Biochemist: This site mixes exposed aromatic rings with acidic and basic side chains, so a binder must cover greasy surface without leaving buried charges unpaired. The target is a permuted papain-like amidase of the YaeF/Yiix C92 family from Weissella, possibly one domain of it.

The target sequence is: MQLQTGDLIFVGVTDTDDFSRRIAASTHRQAAIDYTHIGLVEKTTDTLFVLHASPETGSTREPLATFLNRQTGVADVYRPTISNAPWPAILQNAKAMLGQPYNWSFIKSRPGYYCSEYIMNAFQPAQIFTEAPMTFGPNNSILPGWLDYYADLGLTVPNGEPGTNPNGLANSPHLDYLGHLNDVNAVDAW

The starting minibinder, with 88 residues and three helices, is: MFEFPFLSFFAWMLQLGKSIKNSGLDKDKELKELYEELEESFRALLEVLGKDDDDDEEEEEEQEKEFGEAFRKFMKLYREKTEEYRKK

Predicted complex (target, then binder):
């Protein structure tokens, strides 16, 4: 598989979690792999880079091999299908957001970026992703752990506010699934 | 307690383990203890939710509370330690 600028690497694990299956049944989630992280590929003349936001790095640009070495599980590649994609503008957006902390609040108006927020913001010129109301418990309730989590941050739980996650981005009709990227070995052949 | 952005909490916990190791935080005894408590409470919650019969709703609420407290304690320390690492 030949990676190119604009490719999205989704990182996740195979769905063997009994809890996830019950939630999927109650929420109509259909993913066979639960994606937990996402990065944007940039190909330069000599190097493949990934632009992404994570807790331990913040928003960063790093070589593909370094990115993959930080991950566990599987890496799947999706390619935007937009025929006239504004890659210079998308990359400019992605690079303007580098060097920021992780957004632990998951509230878009707060400083920093969580992983899918970073990608969606970069792709604003292409308008290929949509947000969904965030939930923090079953039946639109808020589980006690989340109340305390946000109290420790000095914030109100953003229940019902717009947000994203990697699975939601993978559902975009403007992405083609290209295949399973082998772990570090497939990329280290470079 | 499987919600956005924590869709598939188990998958997310596996990624947490890798992030902890990448940050060198796998050597932090306090964080490790809280992670073990979080994992234990998660498994207990799954057992309660895995019952197919007409189970005790009060038991489910109790396990959700215990998981929630473990989650809050772990996440508070994990956020603090991860931000310390990132700023280095």
């Amino acid at each position: 598989m030949q990676l190119q600028t604009g490719d999205l690497i989704f990182v996740g694990v195979t769905d063997t979690d009994d809890f996830s299956r019950r939630i999927a049944a109650s929420t109509h989630r259909q993913a066979a792999i639960d994606y937990t992280h996402i990065g944007l590929v940039e190909k330069t003349t000599d190097t493949l880079f990934v632009l992404h936001a994570s807790p331990e790095t913040g928003s960063t640009r790093e070589p593909l091999a370094t990115f993959l070495n930080r991950q566990t599980g599987v890496a799947d590649v999706y390619r935007p299908t937009i025929s006239n994609a504004p890659w210079p503008a998308i990359l400019q957006n992605a690079k303007a957001m580098l060097g920021q902390p992780y957004n632990w609040s998951f509230i878009k108006s707060r400083p920093g970026y969580y992983c899918s927020e970073y990608i969606m913001n970069a792709f604003q010129p292409a308008q290929i992703f949509t947000e969904a109301p965030m939930t923090f418990g079953p039946n639109n309730s808020i589980l006690p752990g989340w109340l305390d989590y946000y109290a420790d941050l000095g914030l109100t739980v953003p229940n019902g506010e717009p947000g994203t996650n990697p699975n939601g981005l993978a559902n975009s009709p403007h992405l083609d699934y290209l295949g399973h990227l082998n772990d570090v070995n497939a990329v280290d052949a470079w | 307690m499987f919600e956005f952005p924590f869709l598939s909490f188990f998958a997310w916990m596996l990624q947490l383990g890798k992030s902890i190791k990448n940050s060198g935080l796998d050597k932090d005894k306090e964080l490790k203890e809280l992670y073990e408590e979080l994992e234990e409470s998660f498994r207990a919650l799954l057992e309660v939710l895995g019952k197919d019969d007409d189970d005790d709703e009060e038991e489910e609420e109790e396990q959700e509370k215990e998981f929630g407290e473990a989650f809050r304690k772990f996440m508070k320390l994990y956020r603090e330690k991860t931000e310390e690492y990132r700023k280095k």

Structural biologist: All the structures and binding effects we discuss are computed predictions, not experimental findings. Each trial is compared with the parent sequence, meaning the best design up to that point.

Biochemist: What happens with F71M and T82S, both in helix 3?

Structural biologist: Predicted binding is essentially unchanged, and the parent sequence stays. M71 keeps target G145 and W146 but lets go of Y149, while the smaller S82 keeps target P55 and W104 but loses E56. The binder also shifts, making new contacts that may compensate.

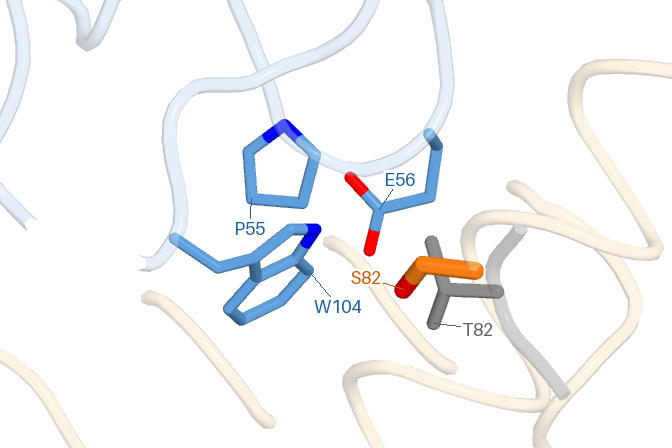
Binder T82S beside target P55, E56 and W104, with the old side chain gray, the new one orange and target residues blue. Each close-up shows one of several predicted models, with close polar atoms joined by dashes; the text goes by what most predictions agree on, which may be fewer bonds.

Biochemist: And K18E in helix 1 with Y78F in helix 3?

Structural biologist: Predicted binding is weaker, so neither is kept. K18 hydrogen-bonds to the backbone of target N69 and lies against R70, Q71 and T72, whereas glutamate finds no lasting partner and the binder moves. F78 still meets target W104. Charge reversal is a plausible cause, though the missing hydroxyl could contribute.

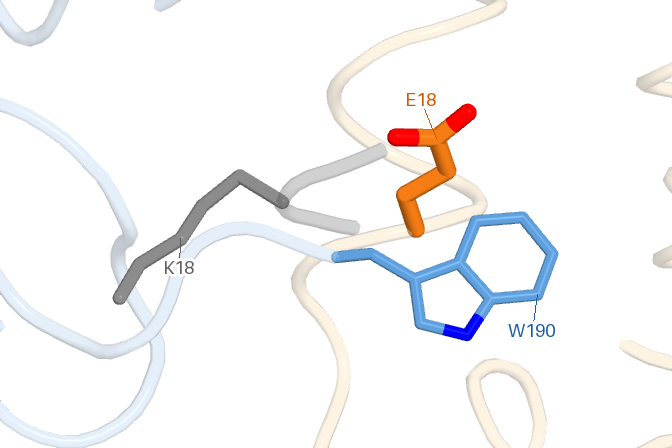
Binder K18E and target W190, with the old binder superimposed on the new pose.

Biochemist: How about L7H in helix 1 and R79L in helix 3?

Structural biologist: That pair is predicted to be severely damaging and is dropped. H7 trades contact with target R29 for hydrogen bonds to D34 and N167. L79 retains target W104 but loses Y149 and L153. The binder repositions and its Q15 leaves target T36, so the new bonds may come at the expense of the wider fit.

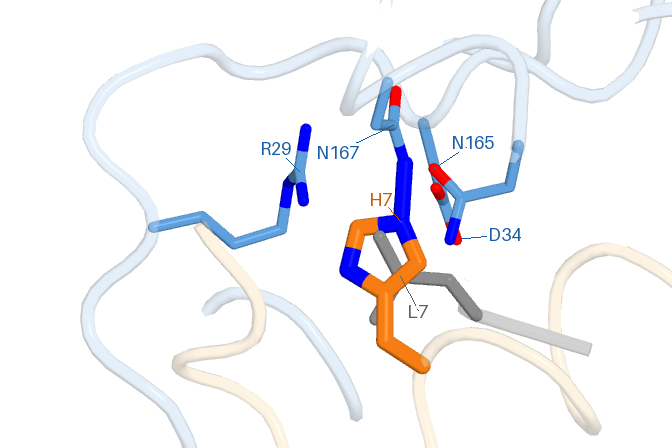
Binder L7H with target R29, D34, N165 and N167.

Biochemist: What do F6L in helix 1 and R86S in helix 3 do?

Structural biologist: They reduce predicted binding, and the parent sequence stands. L6 gains contact with target L143, where phenylalanine only grazes W146. However, the long R86 lies across target E56, T57 and P101, and serine scarcely reaches E56.

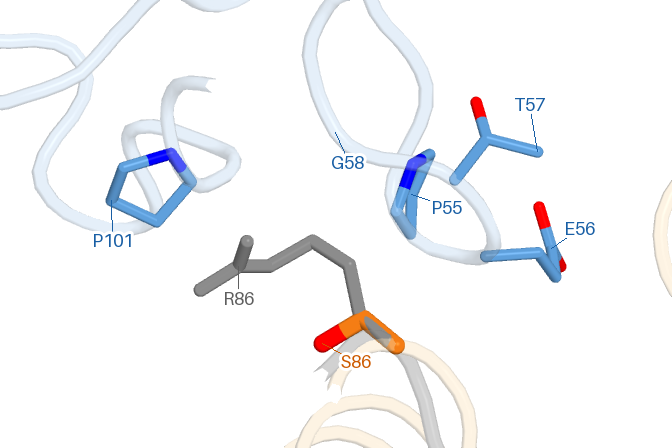
Binder R86S with target P55, E56, T57, G58 and P101.

Biochemist: Suppose it is R86V, with F4L in the N-terminal loop?

Structural biologist: Predicted binding is again weaker, and both are discarded. V86 holds only target E56. Binder position 4 goes from brushing target T135 and F136 to brushing T135 alone. Arginine's reach may matter, although neither trial isolates it.

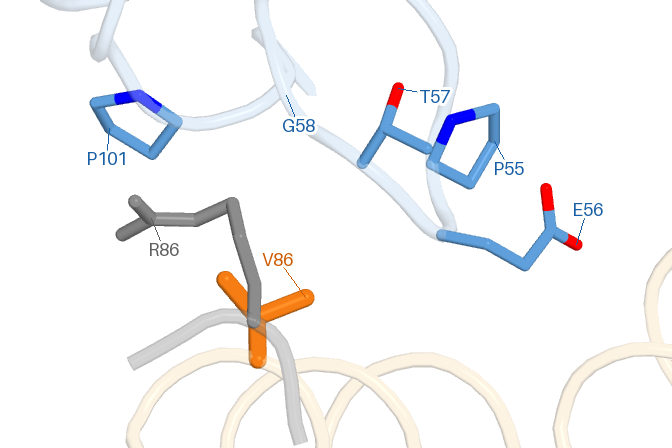
Binder R86V beside target P55, E56, T57, G58 and P101.

Biochemist: What about Q15R, L49I and R72Y, one in each helix?

Structural biologist: Predicted binding is improved, and all three enter the parent sequence. Q15 hydrogen-bonds to target T36 and the T72 backbone; the longer R15 rests on target T36 and H37 and bonds to H37. Y72 exchanges a salt bridge with target D152 for a hydrogen bond and adds contact with the aromatic Y149. Binder K76 and R79 now pair with that aspartate, plausibly replacing the lost charge. I49 merely skims target S26.

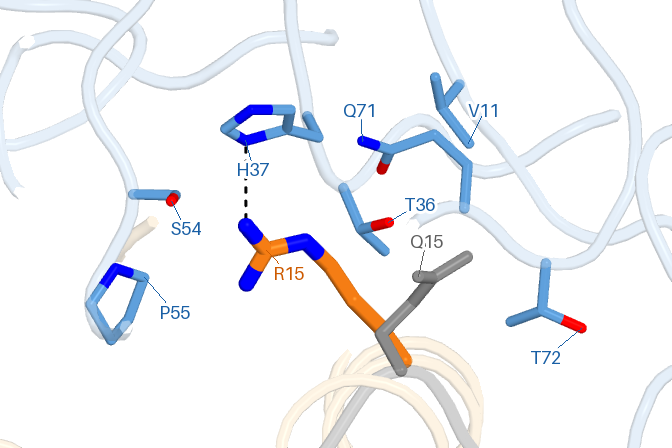
Binder Q15R among target V11, T36, H37, S54, P55, Q71 and T72.

Biochemist: How do A11F and L14Y in helix 1 fare with K76Y in helix 3?

Structural biologist: Predicted binding is much weaker, so none is retained. Binder positions 11 and 14 both still touch target V13, and F11 adds target S20. Y76 stays against target D152 but cannot form the salt bridge. Lost charge pairing or crowding by the rings could be responsible.

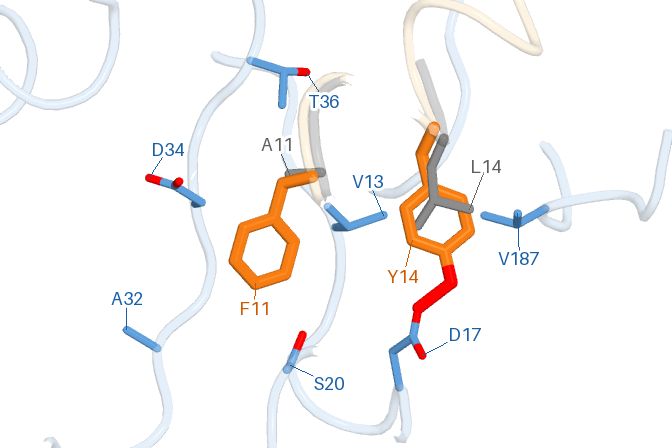
Binder A11F and L14Y with target V13, D17, S20, A32, D34, T36 and V187.

Biochemist: And K18R with L46Q in helix 2?

Structural biologist: These are predicted to be tolerated, without displacing the parent sequence. R18 preserves the charge and the bond to the backbone of target N69, giving up R70 and Q71 but touching N185. The polar Q46 loses leucine's contact with target F19. New contacts elsewhere may offset that.

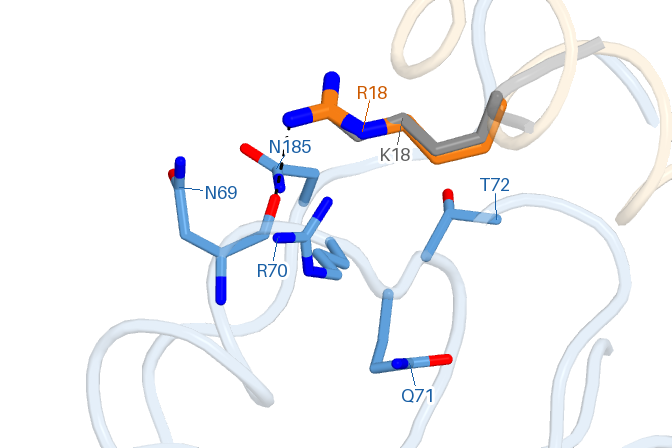
Binder K18R with target N69, R70, Q71, T72 and N185.

Biochemist: What follows from R15Q and S19A in helix 1, plus K81A in helix 3?

Structural biologist: Predicted binding is sharply reduced, and the set is rejected. Q15 leaves target T36 and H37 for T72, and A19 lacks the hydroxyl that bonds to target E56. Binder position 81 has no persistent target contact either way, so the helix 1 losses are the likelier cause.

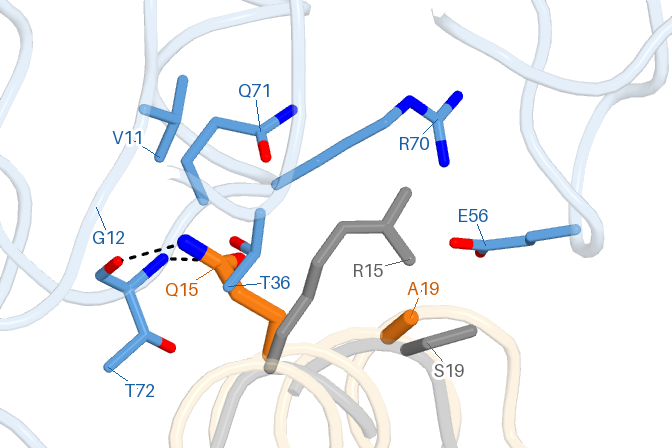
Binder R15Q and S19A with target V11, G12, T36, E56, R70, Q71 and T72.

Biochemist: What about E3F in the N-terminal loop with R86T?

Structural biologist: The combination is predicted to be damaging and is not kept. F3 swaps a hydrogen bond to target N165 for nonpolar contact with L143. T86 reaches target E56 and T57 but not P101, and binder E83 loses its hydrogen bond to target W104. This again suggests that length helps at binder position 86.

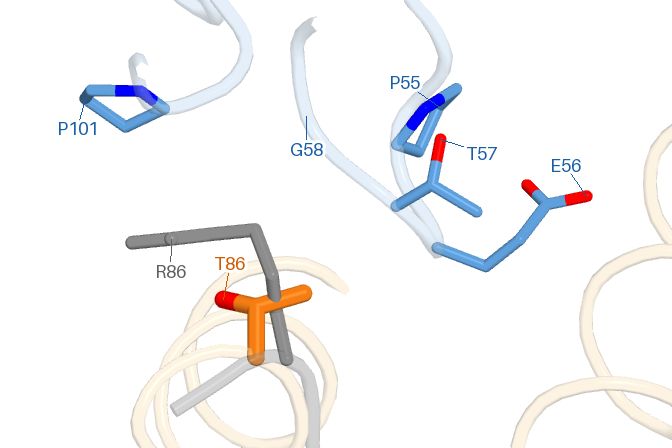
Binder R86T near target P55, E56, T57, G58 and P101.

Biochemist: How does K18G do alongside K32Y in helix 2?

Structural biologist: Predicted binding is about the same, so the parent sequence remains. Glycine gives up lysine's contacts apart from a faint touch on target T72, while Y32 meets target W190 just as K32 does. Binder K18 therefore seems dispensable here, perhaps because binder F2, P5 and F6 pick up contacts.

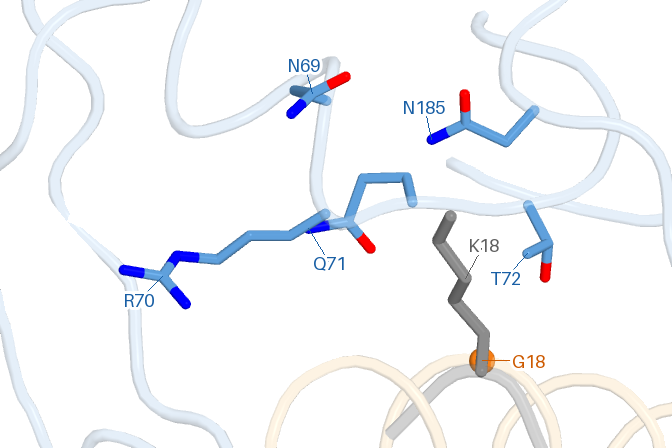
Binder K18G beside target N69, R70, Q71, T72 and N185.

Biochemist: And P5D in the N-terminal loop with G50E in helix 2?

Structural biologist: Together they are predicted to be advantageous, and both join the parent sequence. Neither old residue has a stable target partner. D5 now forms a salt bridge with target R29, while E50 forms one with target R22 and rests on S26. Matching these arginines, along with a new backbone bond from binder F2 to target T135, apparently outweighs placing D5 near the target's acidic D34.

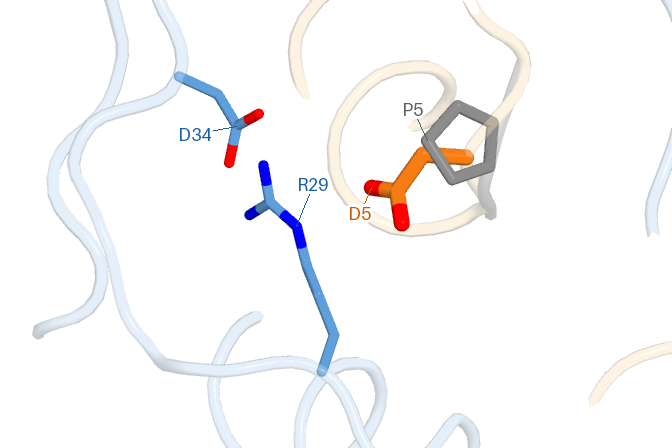
Binder P5D with target R29 and D34.

Biochemist: What is the effect of R15Y with G68D in helix 3?

Structural biologist: Predicted binding is far weaker, and neither carries forward. Y15 keeps target T36 and H37 and adds P55, but lacks the hydrogen bond that arginine now makes to target Q71. D68 presses on target P144 and G145, which glycine hardly touches, and binder E64 and F67 lose target L143. Either the lost cation or an awkwardly placed carboxylate might explain it.

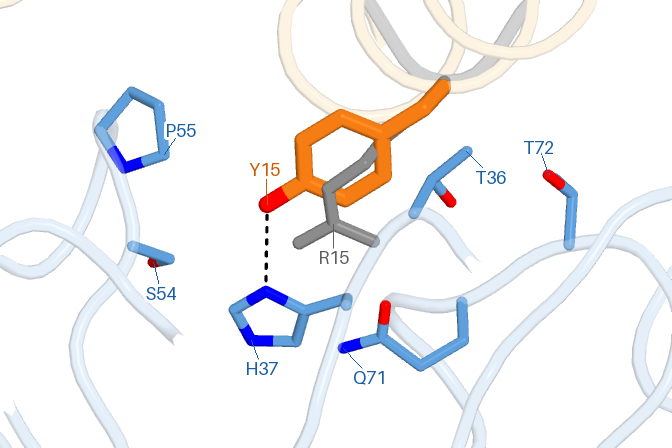
Binder R15Y among target T36, H37, S54, P55, Q71 and T72.

Biochemist: How about F10K in helix 1 with R79K?

Structural biologist: Predicted binding is stronger, making this the parent sequence. K10 preserves phenylalanine's contacts with target F19 and I23, and adds W190, a salt bridge to D17 and a hydrogen bond to S20. Lysine seems suited to this mixed patch, offering a hydrocarbon stem and a charged tip. K79 keeps target W104 but loses D152 and L153, which points toward F10K without isolating it.

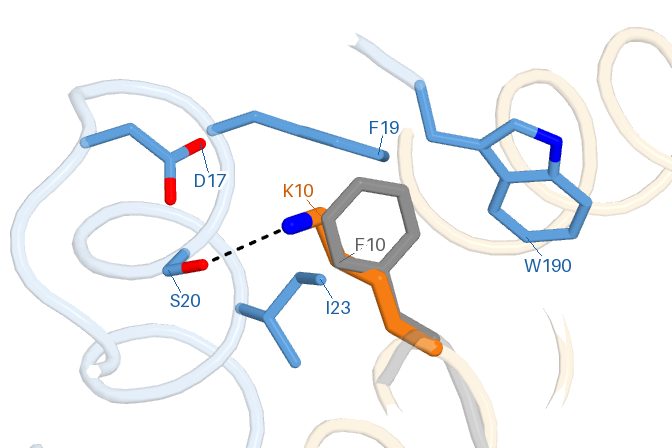
Binder F10K with target D17, F19, S20, I23 and W190.

Biochemist: What happens with R15K and, in helix 2, R43L?

Structural biologist: Predicted binding is reduced, so both arginines stay. K15 lies against target T36 and H37 without the hydrogen bonds to H37 and Q71, suggesting that charge alone cannot replace the branched guanidinium group. L43 keeps target F19 and removes a like charge near R22, but loses a bond to the W190 backbone. The binder's loop also loses its backbone bonds to target T135.

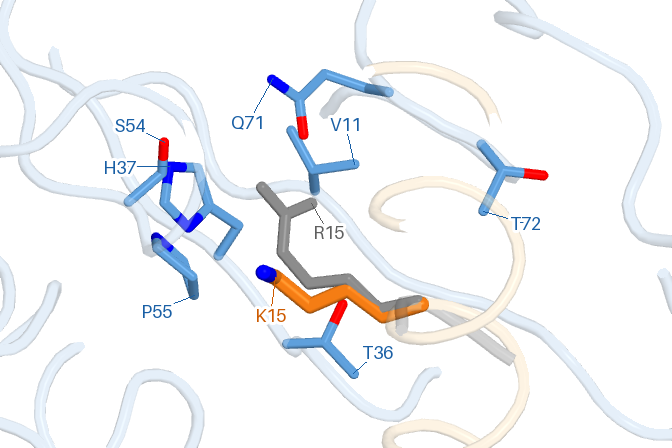
Binder R15K with target V11, T36, H37, S54, P55, Q71 and T72.

Biochemist: And F2I in that loop, together with K18H and E83V in helix 3?

Structural biologist: These replacements are predicted to be highly damaging and are set aside. I2 keeps its backbone bond to target T135 but leaves F106 and M134 for N165. H18 bonds to the backbones of target R70 and Q71 instead of N69. V83 loses both the hydrogen bond and the packing that glutamate makes with target W104. Their separate shares are unclear.

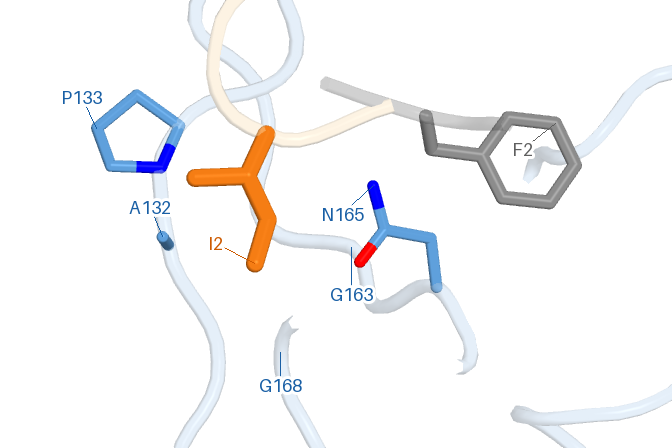
Binder F2I with target A132, P133, G163, N165 and G168, the old binder superimposed on the new pose.

Biochemist: What do E3N and K79I give?

Structural biologist: They are predicted to be tolerated, and the parent sequence is retained. N3 turns a glancing contact with target T135 into a hydrogen bond. I79 keeps target W104 and adds Y149, although binder T82 and E83 lose their packing against that tryptophan. Binder position 79 apparently need not be charged.

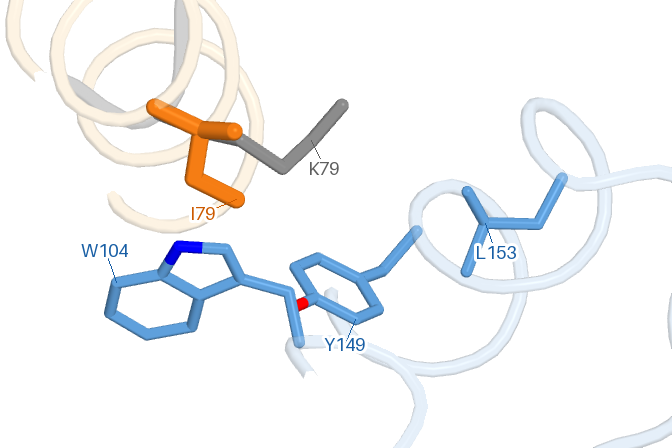
Binder K79I with target W104, Y149 and L153.

Biochemist: How about E3A with E64D in helix 3?

Structural biologist: Predicted binding is weaker, and neither is adopted. A3 loses a light touch on target T135, and the shorter D64 only skims target L143, where glutamate sits against it. Binder F2 and F4 also lose their backbone bonds to target T135, so the cost may be partly indirect.

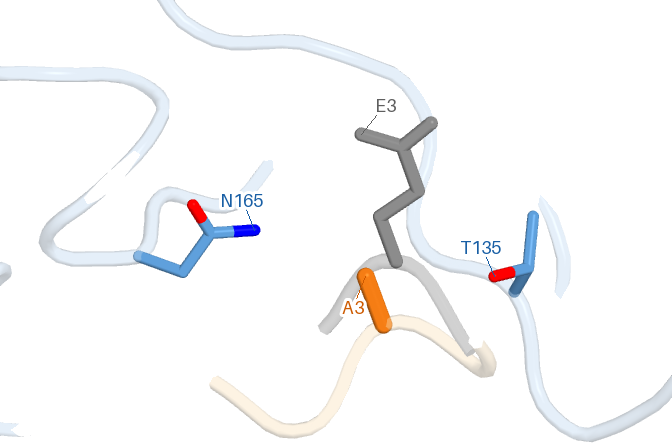
Binder E3A with target T135 and N165.

Biochemist: Which design comes out best overall?

Structural biologist: The one carrying P5D, F10K, Q15R, L49I, G50E, R72Y and R79K. Its predicted binding is much stronger than the starting design's, and its interface is modelled with confidence.

Its sequence is: MFEFDFLSFKAWMLRLGKSIKNSGLDKDKELKELYEELEESFRALLEVIEKDDDDDEEEEEEQEKEFGEAFYKFMKLYKEKTEEYRKK

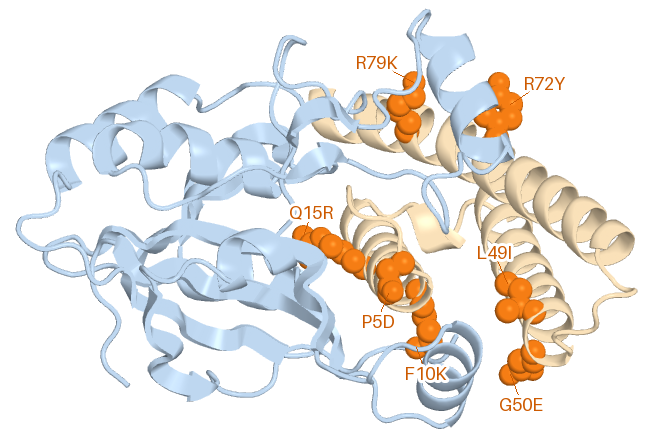
The whole final complex, with the target pale blue, the binder pale orange and side chains that differ from the start as orange spheres.

Biochemist: So what does this target want from a binder?

Structural biologist: Since the replacements come in groups, individual preferences are inferences. In helix 1, the predictions favor arginine at 15 for target H37 and Q71, lysine at 10 between target D17 and F19, and probably a small residue at 11 and serine at 19. They favor acids at binder positions 5 and 50, facing target R29 and R22, and an aromatic N-terminal loop whose backbone pairs with target T135.

In helix 3, they favor Y72 and K76 around target D152, E83 against target W104, and a long R86 reaching target P101. Binder positions 18 and 79 look more permissive, within limits. The predictions argue against replacing binder R15, shortening R86, putting an acid at 18 or 68, introducing rings at 7, 11 and 14, or disturbing the loop's backbone pairing.